Client: How does an antibody grip a surface where greasy methionine, leucine and phenylalanine side chains lie beside charged ones? My target is the DNA/RNA-binding protein Alba: MAAKQKGKGSEEKSSSTENMVFVGKKPTMSYVLACVMQLSQGANEVRVVARGRAISKAVDVVEIVRQRFMPDSVKLGEIKIGTEIIGSGDDQRNVSTIEIELKKV

The starting Fv is: VH: QVQLVQSGAEVKKPGASVKVSCKAFGYTFTDSFIHWVRQAPGQGLEWVGWIFIGDAITNYAQKFQGRVTMTRDTSISTAYMELSRLRSDDTAVYYCARDTVDEFALDIWGQGTMVTVSS VL: DIQMTQSPSSVSASVGDRVTIACRASESVRTSLNWYQQRPGKAPQLLIYAASNLESGVPSRFSGSGSGTDFTLTINSLQPEDFATYYCQQFSVLVSTFGGGTKLEIK

Predicted starting complex, target first:
């Protein structure tokens, strides 16, 4: 039951969060499989998103998908880096962000 | 010392379910996939599916969709395969086997569990 | 799903012979092809992974070659313990399939 058939290729354009994988504290392979399953089930692209310490892990996820799982069928798309402000009031601070696009060839 | 030890043989009637266990020893269970592969008497190997132990993501061969469920219990380093609505052509030895992300190969196999389905 | 075809389905050979077993995929699997040995009554054992890499502890008389769709397992100078059934296996993205097997029998 788990993640099977979760990736839902849709005929209409999705919101900004559809086809996104937000990298957090799960094992790296969990995010790799999320990307691969979406791309195998009809998505033409997936965006891997991370901030702070998770950025290195996001790069690992992208490279495992490209090099190990889908070496002939997926390429890098746009890579965006940026800054997000988190917290409120006097406790605001800046956190680095990354968004990495994986596209079917 | 790395090994997979499976539960004992099962005899079932058509329409029943069977749950086979596979206990892992000697390695970090959560870093691996466990695959299930079956072999009917006198026949070749047939892939049933895999589970990624880290978070229980699964993928099954199309032929088994809807009848197989793979689960795990990380507190006892054990994977499970449950096959429901059994029929006589499900009679086979069921193996569990380890796959690591580094090799994409089944390097350690359990001893197999014979499941016999007969009236 | 990718179909894997092994040939021959069986072969008879003598100790000391050189034997070649073929595996063909219905579409390219690059080098994602493994070979297993199964002795009667035993679980399979990994021999070769990624088309050509010997698993630890496997004798050097075993070798694998090929890429794309055509792959070969070669056993040089057969030994008595090599009489077994051999299977190829591929991974395509998230799924796997096995070849039908090649039974190697003593002549």
């Amino acid at each position: 039951m788990a993640a099977k058939q979760k990736g839902k290729g849709s005929e209409e354009k999705s919101s900004s969060t559809e086809n996104m994988v937000f990298v957090g504290k799960k094992p790296t392979m969990s995010y790799v499989l999320a990307c691969v399953m979406q791309l195998s089930q009809g998505a033409n692209e997936v965006r891997v998103v991370a901030r702070g310490r998770a950025i290195s892990k996001a790069v690992d996820v992208v490279e495992i998908v490209r090099q190990r799982f889908m070496p002939d069928s997926v390429k890098l798309g746009e890579i965006k880096i940026g800054t997000e402000i988190i917290g409120s009031g006097d406790d605001q601070r800046n956190v680095s962000t990354i968004e990495i696009e994986l596209k079917k060839v | 010392q790395v090994q997979l030890v499976q539960s004992g043989a099962e005899v079932k009637k058509p329409g029943a379910s069977v749950k086979v266990s596979c206990k892992a020893f000697g390695y970090t269970f959560t870093d691996s996939f466990i695959h299930w592969v079956r072999q009917a008497p006198g026949q070749g190997l047939e892939w049933v599916g895999w589970i990624f132990i880290g978070d229980a993501i699964t993928n099954y061969a199309q032929k088994f969709q809807g009848r197989v469920t793979m689960t795990r219990d990380t507190s006892i380093s054990t994977a499970y395969m449950e096959l429901s609505r059994l029929r006589s052509d499900d009679t086979a030895v069921y193996y569990c086997a380890r796959d690591t992300v580094d090799e994409f190969a089944l390097d350690i196999w359990g001893q197999g569990t014979m499941v016999t389905v007969s009236s | 799903d990718i179909q894997m075809t092994q040939s021959p389905s069986s072969v008879s050979a003598s100790v000391g012979d050189r034997v070649t077993i073929a595996c063909r995929a219905s579409e390219s699997v690059r080098t994602s092809l493994n070979w297993y040995q199964q002795r009667p009554g035993k679980a399979p054992q990994l021999l070769i992974y990624a088309a050509s890499n010997l698993e630890s502890g496997v004798p050097s008389r075993f070798s694998g070659s090929g890429s794309g769709t055509d792959f070969t397992l070669t056993i040089n100078s057969l030994q008595p313990e090599d009489f077994a059934t051999y299977y190829c296996q591929q991974f395509s993205v998230l799924v796997s399939t096995f070849g039908g097997g090649t039974k190697l029998e003593i002549k």

Consultant: It has to cover the nonpolar patch without burying unpaired charges. Every structure and binding effect I describe is a prediction, not a measurement. Numbering is sequential along each chain; antibody residues carry VH or VL, and the rest are Alba's.

Client: What does VL Arg30 to Asn do?

Consultant: Computed binding goes down. In CDR-L1, the arginine rests against Alba's Pro71 and forms a salt bridge with Asp72. The mutant has no reliable pose, but short, neutral asparagine presumably cannot replace that pairing.

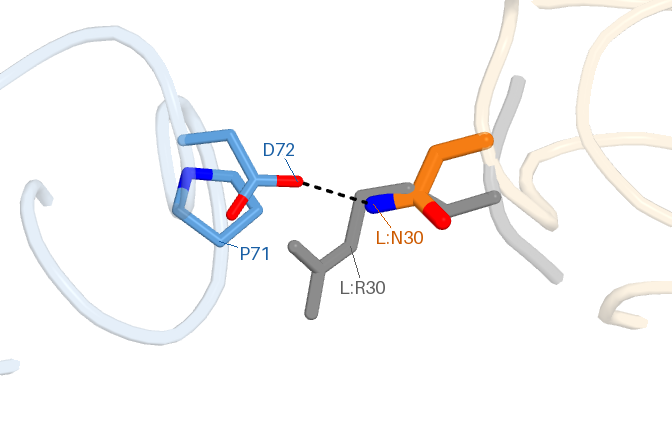
VL Arg30 to Asn beside Pro71 and Asp72, with the old side chain gray, the new one orange and Alba's residues blue. Throughout, dashed lines are the polar contacts of just the one model drawn; the description keeps to bonds found in a majority of the models.

Client: And VH Phe33 to Tyr, VH Phe52 to Ile and VL Arg30 to Asn together?

Consultant: This mutant is predicted to bind more weakly. Both original rings cover Met29 and Leu33, and VH Phe52 also reaches Pro27. The new contacts are uncertain, and since the VL substitution is unfavorable alone, neither VH substitution can be blamed.

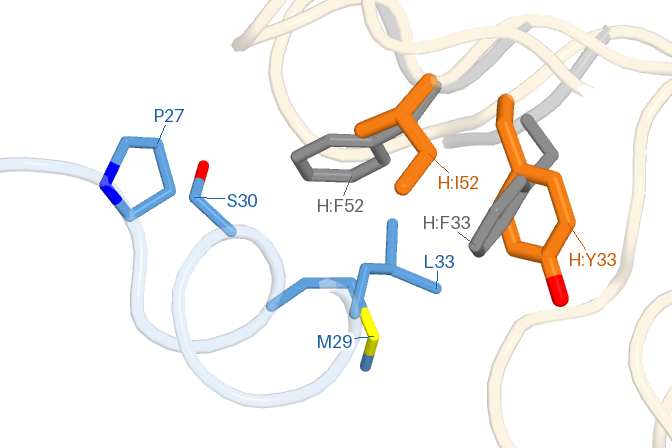
VH Phe52 to Ile and VH Phe33 to Tyr, laid onto the earlier pose near Pro27, Met29, Ser30 and Leu33.

Client: What about VH Asp99 to Gln?

Consultant: Computed binding goes up sharply, and this becomes the parent, the design that subsequent substitutions build on. Neither residue touches Alba steadily, so contacts do not explain the gain. Removing a charge may help CDR-H3 adopt a suitable shape.

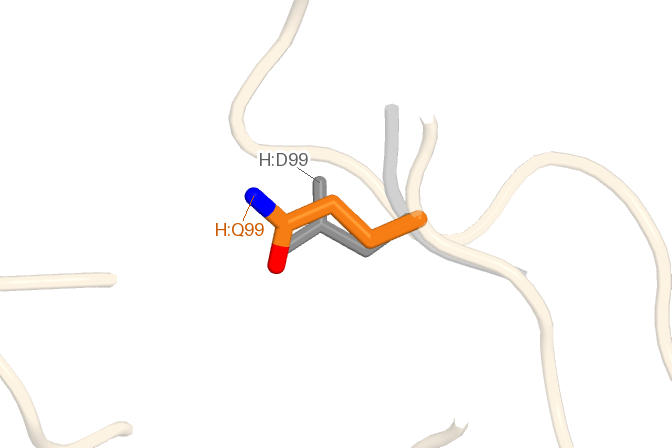
VH Asp99 to Gln, with no Alba residue close enough to be drawn.

Client: VH Ile57 to Val with VL Leu94 to Ile?

Consultant: The modelled interface deteriorates. The smaller VH side chain gives up Leu33 and Met37, while the VL one keeps Met37 but trades Val36 for Ser40. VH Asn59 picks up Met37, apparently too little to make up for the lost nonpolar packing.

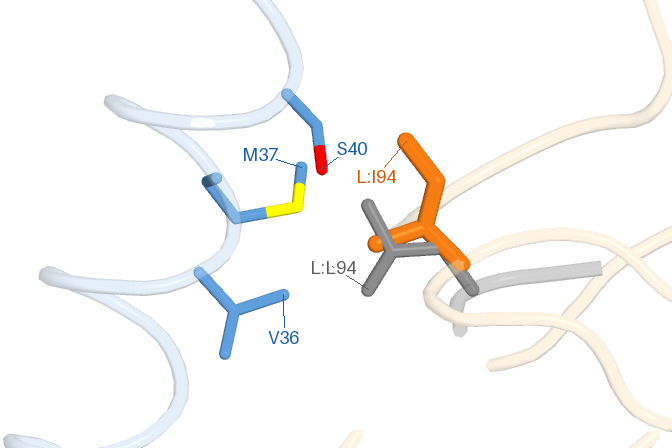
VL Leu94 to Ile near Val36, Met37 and Ser40.

Client: How does VH Phe52 to Leu fare?

Consultant: It is expected to be a much weaker binder. The parent's CDR-H2 ring lies across Pro27, Met29 and Leu33, whereas the mutant cannot be placed with confidence. Leucine is also hydrophobic, which suggests that a broad, flat ring matters here.

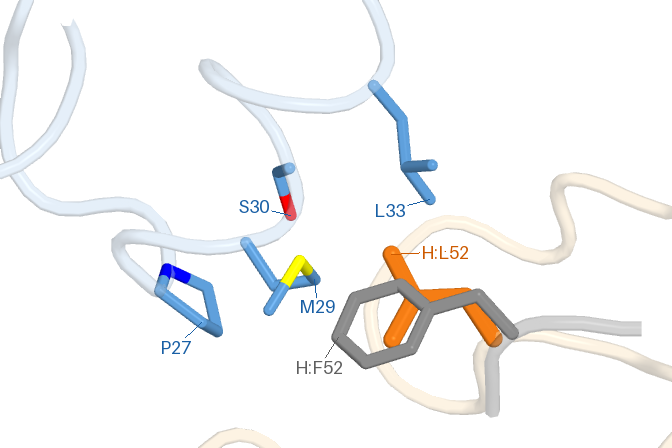
VH Phe52 to Leu near Pro27, Met29, Ser30 and Leu33.

Client: Suppose we combine VH Trp50 to Val, VH Asp102 to Ala and VH Phe104 to Ile?

Consultant: That is predicted to destabilize the complex greatly. In the parent, the tryptophan covers Leu33 and Met37, the aspartate has a backbone hydrogen bond with Arg68, and the phenylalanine meets Arg68 and Phe69. No dependable pose emerges. Losing two aromatics is a plausible cause, though the effects cannot be separated.

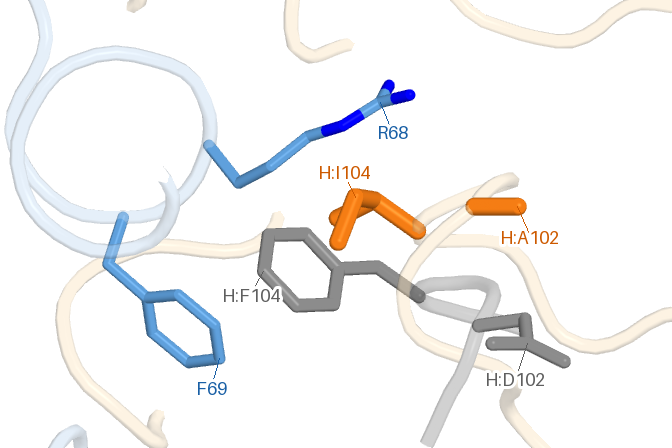
VH Phe104 to Ile and VH Asp102 to Ala near Arg68 and Phe69.

Client: And VH Ile57 to Phe?

Consultant: Computed binding goes down steeply. Phenylalanine touches Leu33 and Met37 as isoleucine does, but VH Trp50 loses Met37. The bulkier ring may crowd its neighbors on this helix.

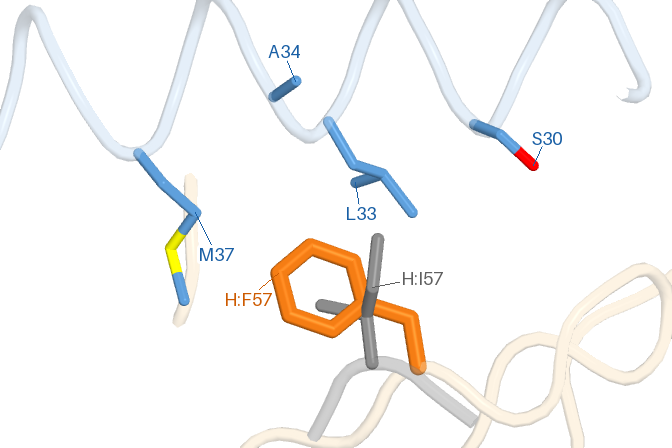
VH Ile57 to Phe near Ser30, Leu33, Ala34 and Met37.

Client: What of VH Phe104 to Gly plus VL Leu94 to Met?

Consultant: The mutant is predicted to bind far more weakly. Glycine removes the side chain lying against Arg68 and Phe69, and methionine replaces the leucine on Val36 and Met37 with something more flexible. Either could contribute, and the resulting pose is uncertain.

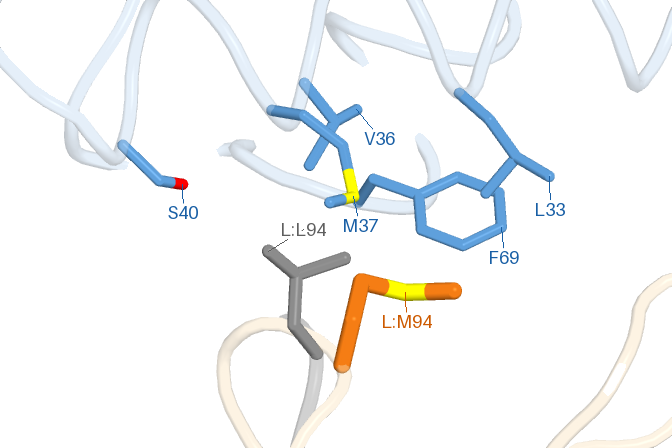
VL Leu94 to Met near Leu33, Val36, Met37, Ser40 and Phe69.

Client: VH Phe33 to Asn, VL Arg30 to Asn and VL Leu94 to Tyr?

Consultant: The modelled interface deteriorates severely. These substitutions remove the ring on Met29 and Leu33, take away Asp72's charged partner, and add bulk beside Val36 and Met37. No trustworthy pose shows what replaces those contacts.

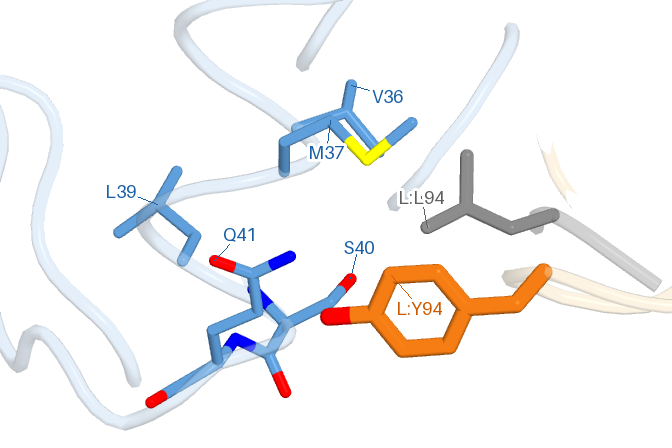
VL Leu94 to Tyr, laid onto the earlier pose near Val36, Met37 and Ser40.

Client: What happens with VH Phe52 to Tyr and VH Phe104 to Asp?

Consultant: This mutant is predicted to bind more tightly and becomes the parent. Tyrosine keeps a ring on Met29 and Leu33, though it leaves Pro27. Aspartate exchanges packing against Arg68 and Phe69 for a salt bridge with Arg68. Elsewhere, VH Asn59 gains Met37, VL Val93 gains Phe69 and VL Leu94 gains Ser40, while VH Asp102 loses its backbone bond. Pairing the arginine's charge makes chemical sense, but neither substitution can take the credit alone.

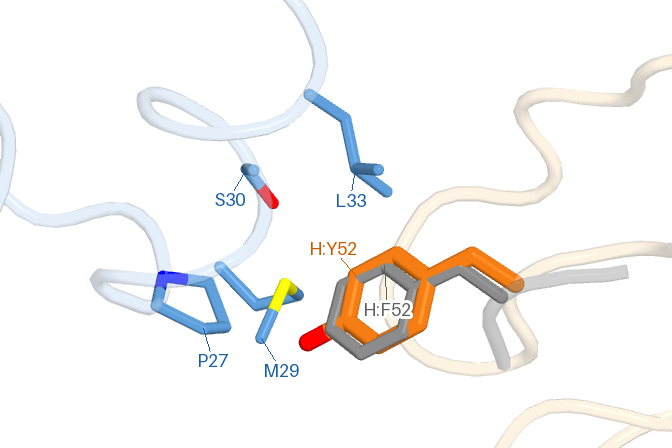
VH Phe52 to Tyr near Pro27, Met29, Ser30 and Leu33.

Client: And VL Phe91 to Tyr with VL Val93 to Ile?

Consultant: Computed binding is about the same, so the parent stays. Neither ring at VL 91 contacts Alba steadily. Isoleucine keeps Phe69 and adds Leu33, without evident benefit in this pair.

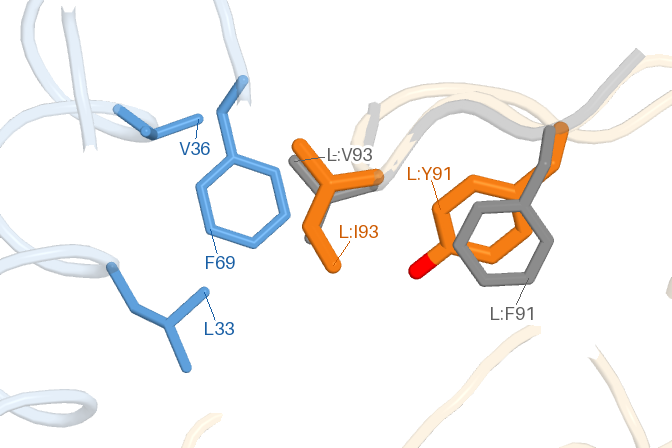
VL Val93 to Ile and VL Phe91 to Tyr near Leu33, Val36 and Phe69.

Client: How about VL Leu94 to Val?

Consultant: It is expected to be a comparable binder and is not carried forward. Valine holds Ser40 but lets go of Val36, suggesting that this contact is dispensable in this parent.

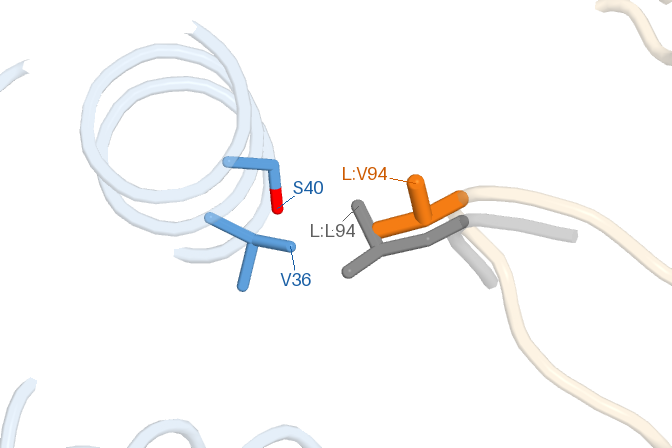
VL Leu94 to Val near Val36 and Ser40.

Client: VH Val101 to Thr together with VH Asp104 to Gly?

Consultant: The pair is predicted to destabilize the complex markedly. Valine's packing on Met29 and backbone bond with Arg68 disappear, as does aspartate's salt bridge, and neither replacement makes steady contact. VH Asp102 takes over the bridge and meets Phe69, VL Val93 loses Phe69, and VL Leu94 trades Ser40 for Leu33. That rearrangement seems a poor replacement for the parent's CDR-H3 contacts.

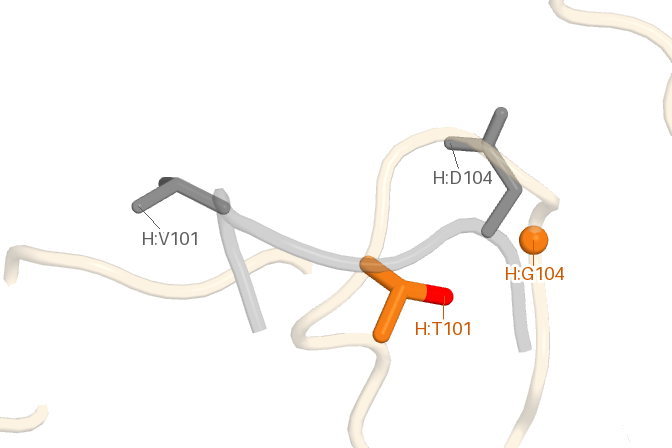
VH Val101 to Thr and VH Asp104 to Gly, with the old binder laid onto the new pose and no Alba residue close enough to be drawn.

Client: What about VH Gly54 to Ala, VH Ala105 to His and VL Val93 to Ile?

Consultant: The modelled interface improves, making this the parent. The new alanine grazes Pro27, where glycine has no steady contact. VH 105 has none before or after, and isoleucine keeps valine's place on Phe69. VH Glu103 also gains a backbone hydrogen bond with Arg68, which may help, but no single substitution can be credited.

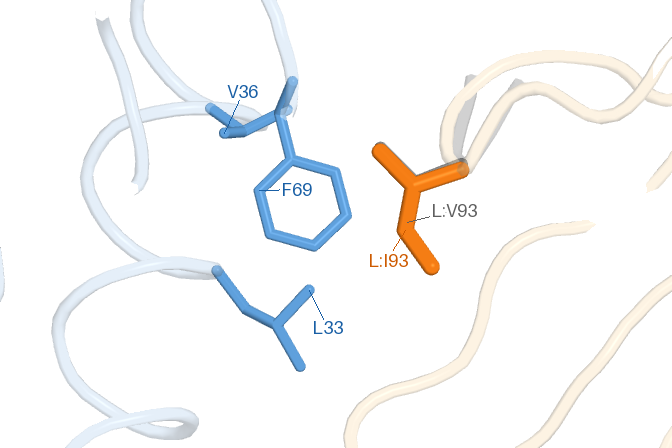
VL Val93 to Ile near Leu33, Val36 and Phe69.

Client: And VH Asp102 to Gln?

Consultant: Computed binding holds level, and the parent is kept. Both side chains only brush Arg68, so this charge appears unimportant while VH Asp104 supplies the salt bridge.

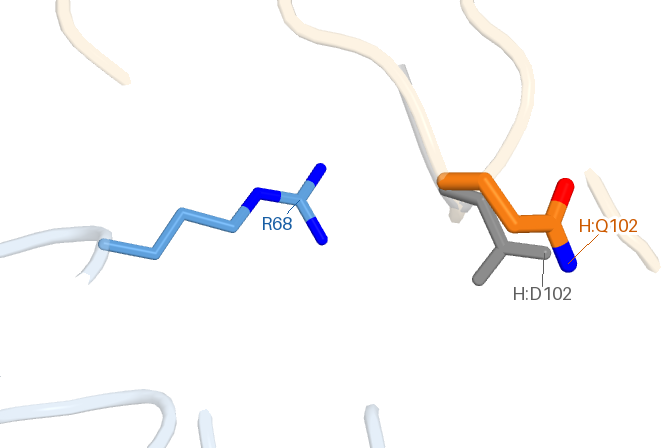
VH Asp102 to Gln near Arg68.

Client: What does VH Glu103 to Pro do?

Consultant: The mutant is expected to be a far weaker binder. The backbone bond with Arg68 gives way to a glancing contact, VL Ile93 loses Phe69, and VL Leu94 loses Ser40. Proline restricts the backbone and probably distorts CDR-H3, disturbing the neighboring VL loop too.

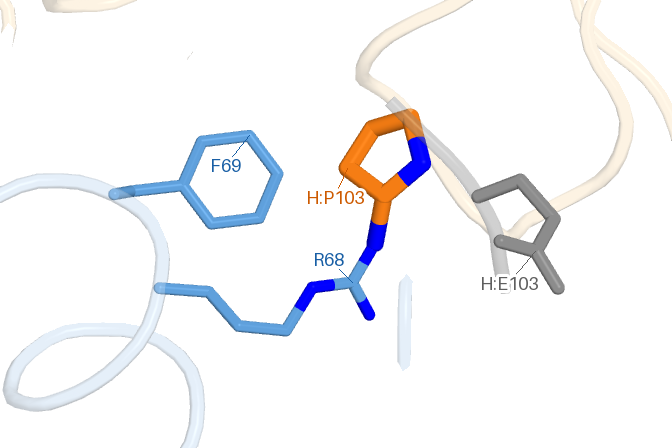
VH Glu103 to Pro near Arg68 and Phe69.

Client: Which design ranks highest overall?

Consultant: The current parent, predicted to bind far more tightly than the start, with a confidently modelled interface. It carries VH Tyr52, VH Ala54, VH Gln99, VH Asp104, VH His105 and VL Ile93: VH: QVQLVQSGAEVKKPGASVKVSCKAFGYTFTDSFIHWVRQAPGQGLEWVGWIYIADAITNYAQKFQGRVTMTRDTSISTAYMELSRLRSDDTAVYYCARQTVDEDHLDIWGQGTMVTVSS VL: DIQMTQSPSSVSASVGDRVTIACRASESVRTSLNWYQQRPGKAPQLLIYAASNLESGVPSRFSGSGSGTDFTLTINSLQPEDFATYYCQQFSILVSTFGGGTKLEIK

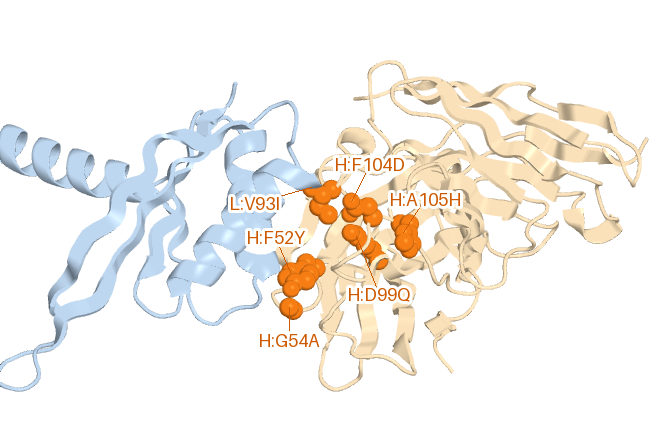
The whole final complex, with Alba pale blue, the binder pale orange and the side chains that differ from the start as orange spheres.

Client: So what does Alba want from a binder?

Consultant: The predictions favor aromatic rings at VH 33, 50 and 52 over the Met29 and Leu33 patch, with isoleucine at VH 57. Around these, VH Asp55 hydrogen-bonds to Ser30 and VH Asn59 meets Met37. Branched nonpolar residues suit VL 93, against Phe69, and VL 94, near Val36 and Ser40.

They also favor paired charges: VL Arg30 for Asp72, and VH Asp104 for Arg68, supported by backbone bonds from VH 101 and 103. Away from direct contact, glutamine is preferred to aspartate at VH 99.

They argue against leucine at VH 52, phenylalanine at VH 57, proline at VH 103 and asparagine at VL 30. Glycine at VH 104 also looks unfavorable, though it appears only alongside other substitutions.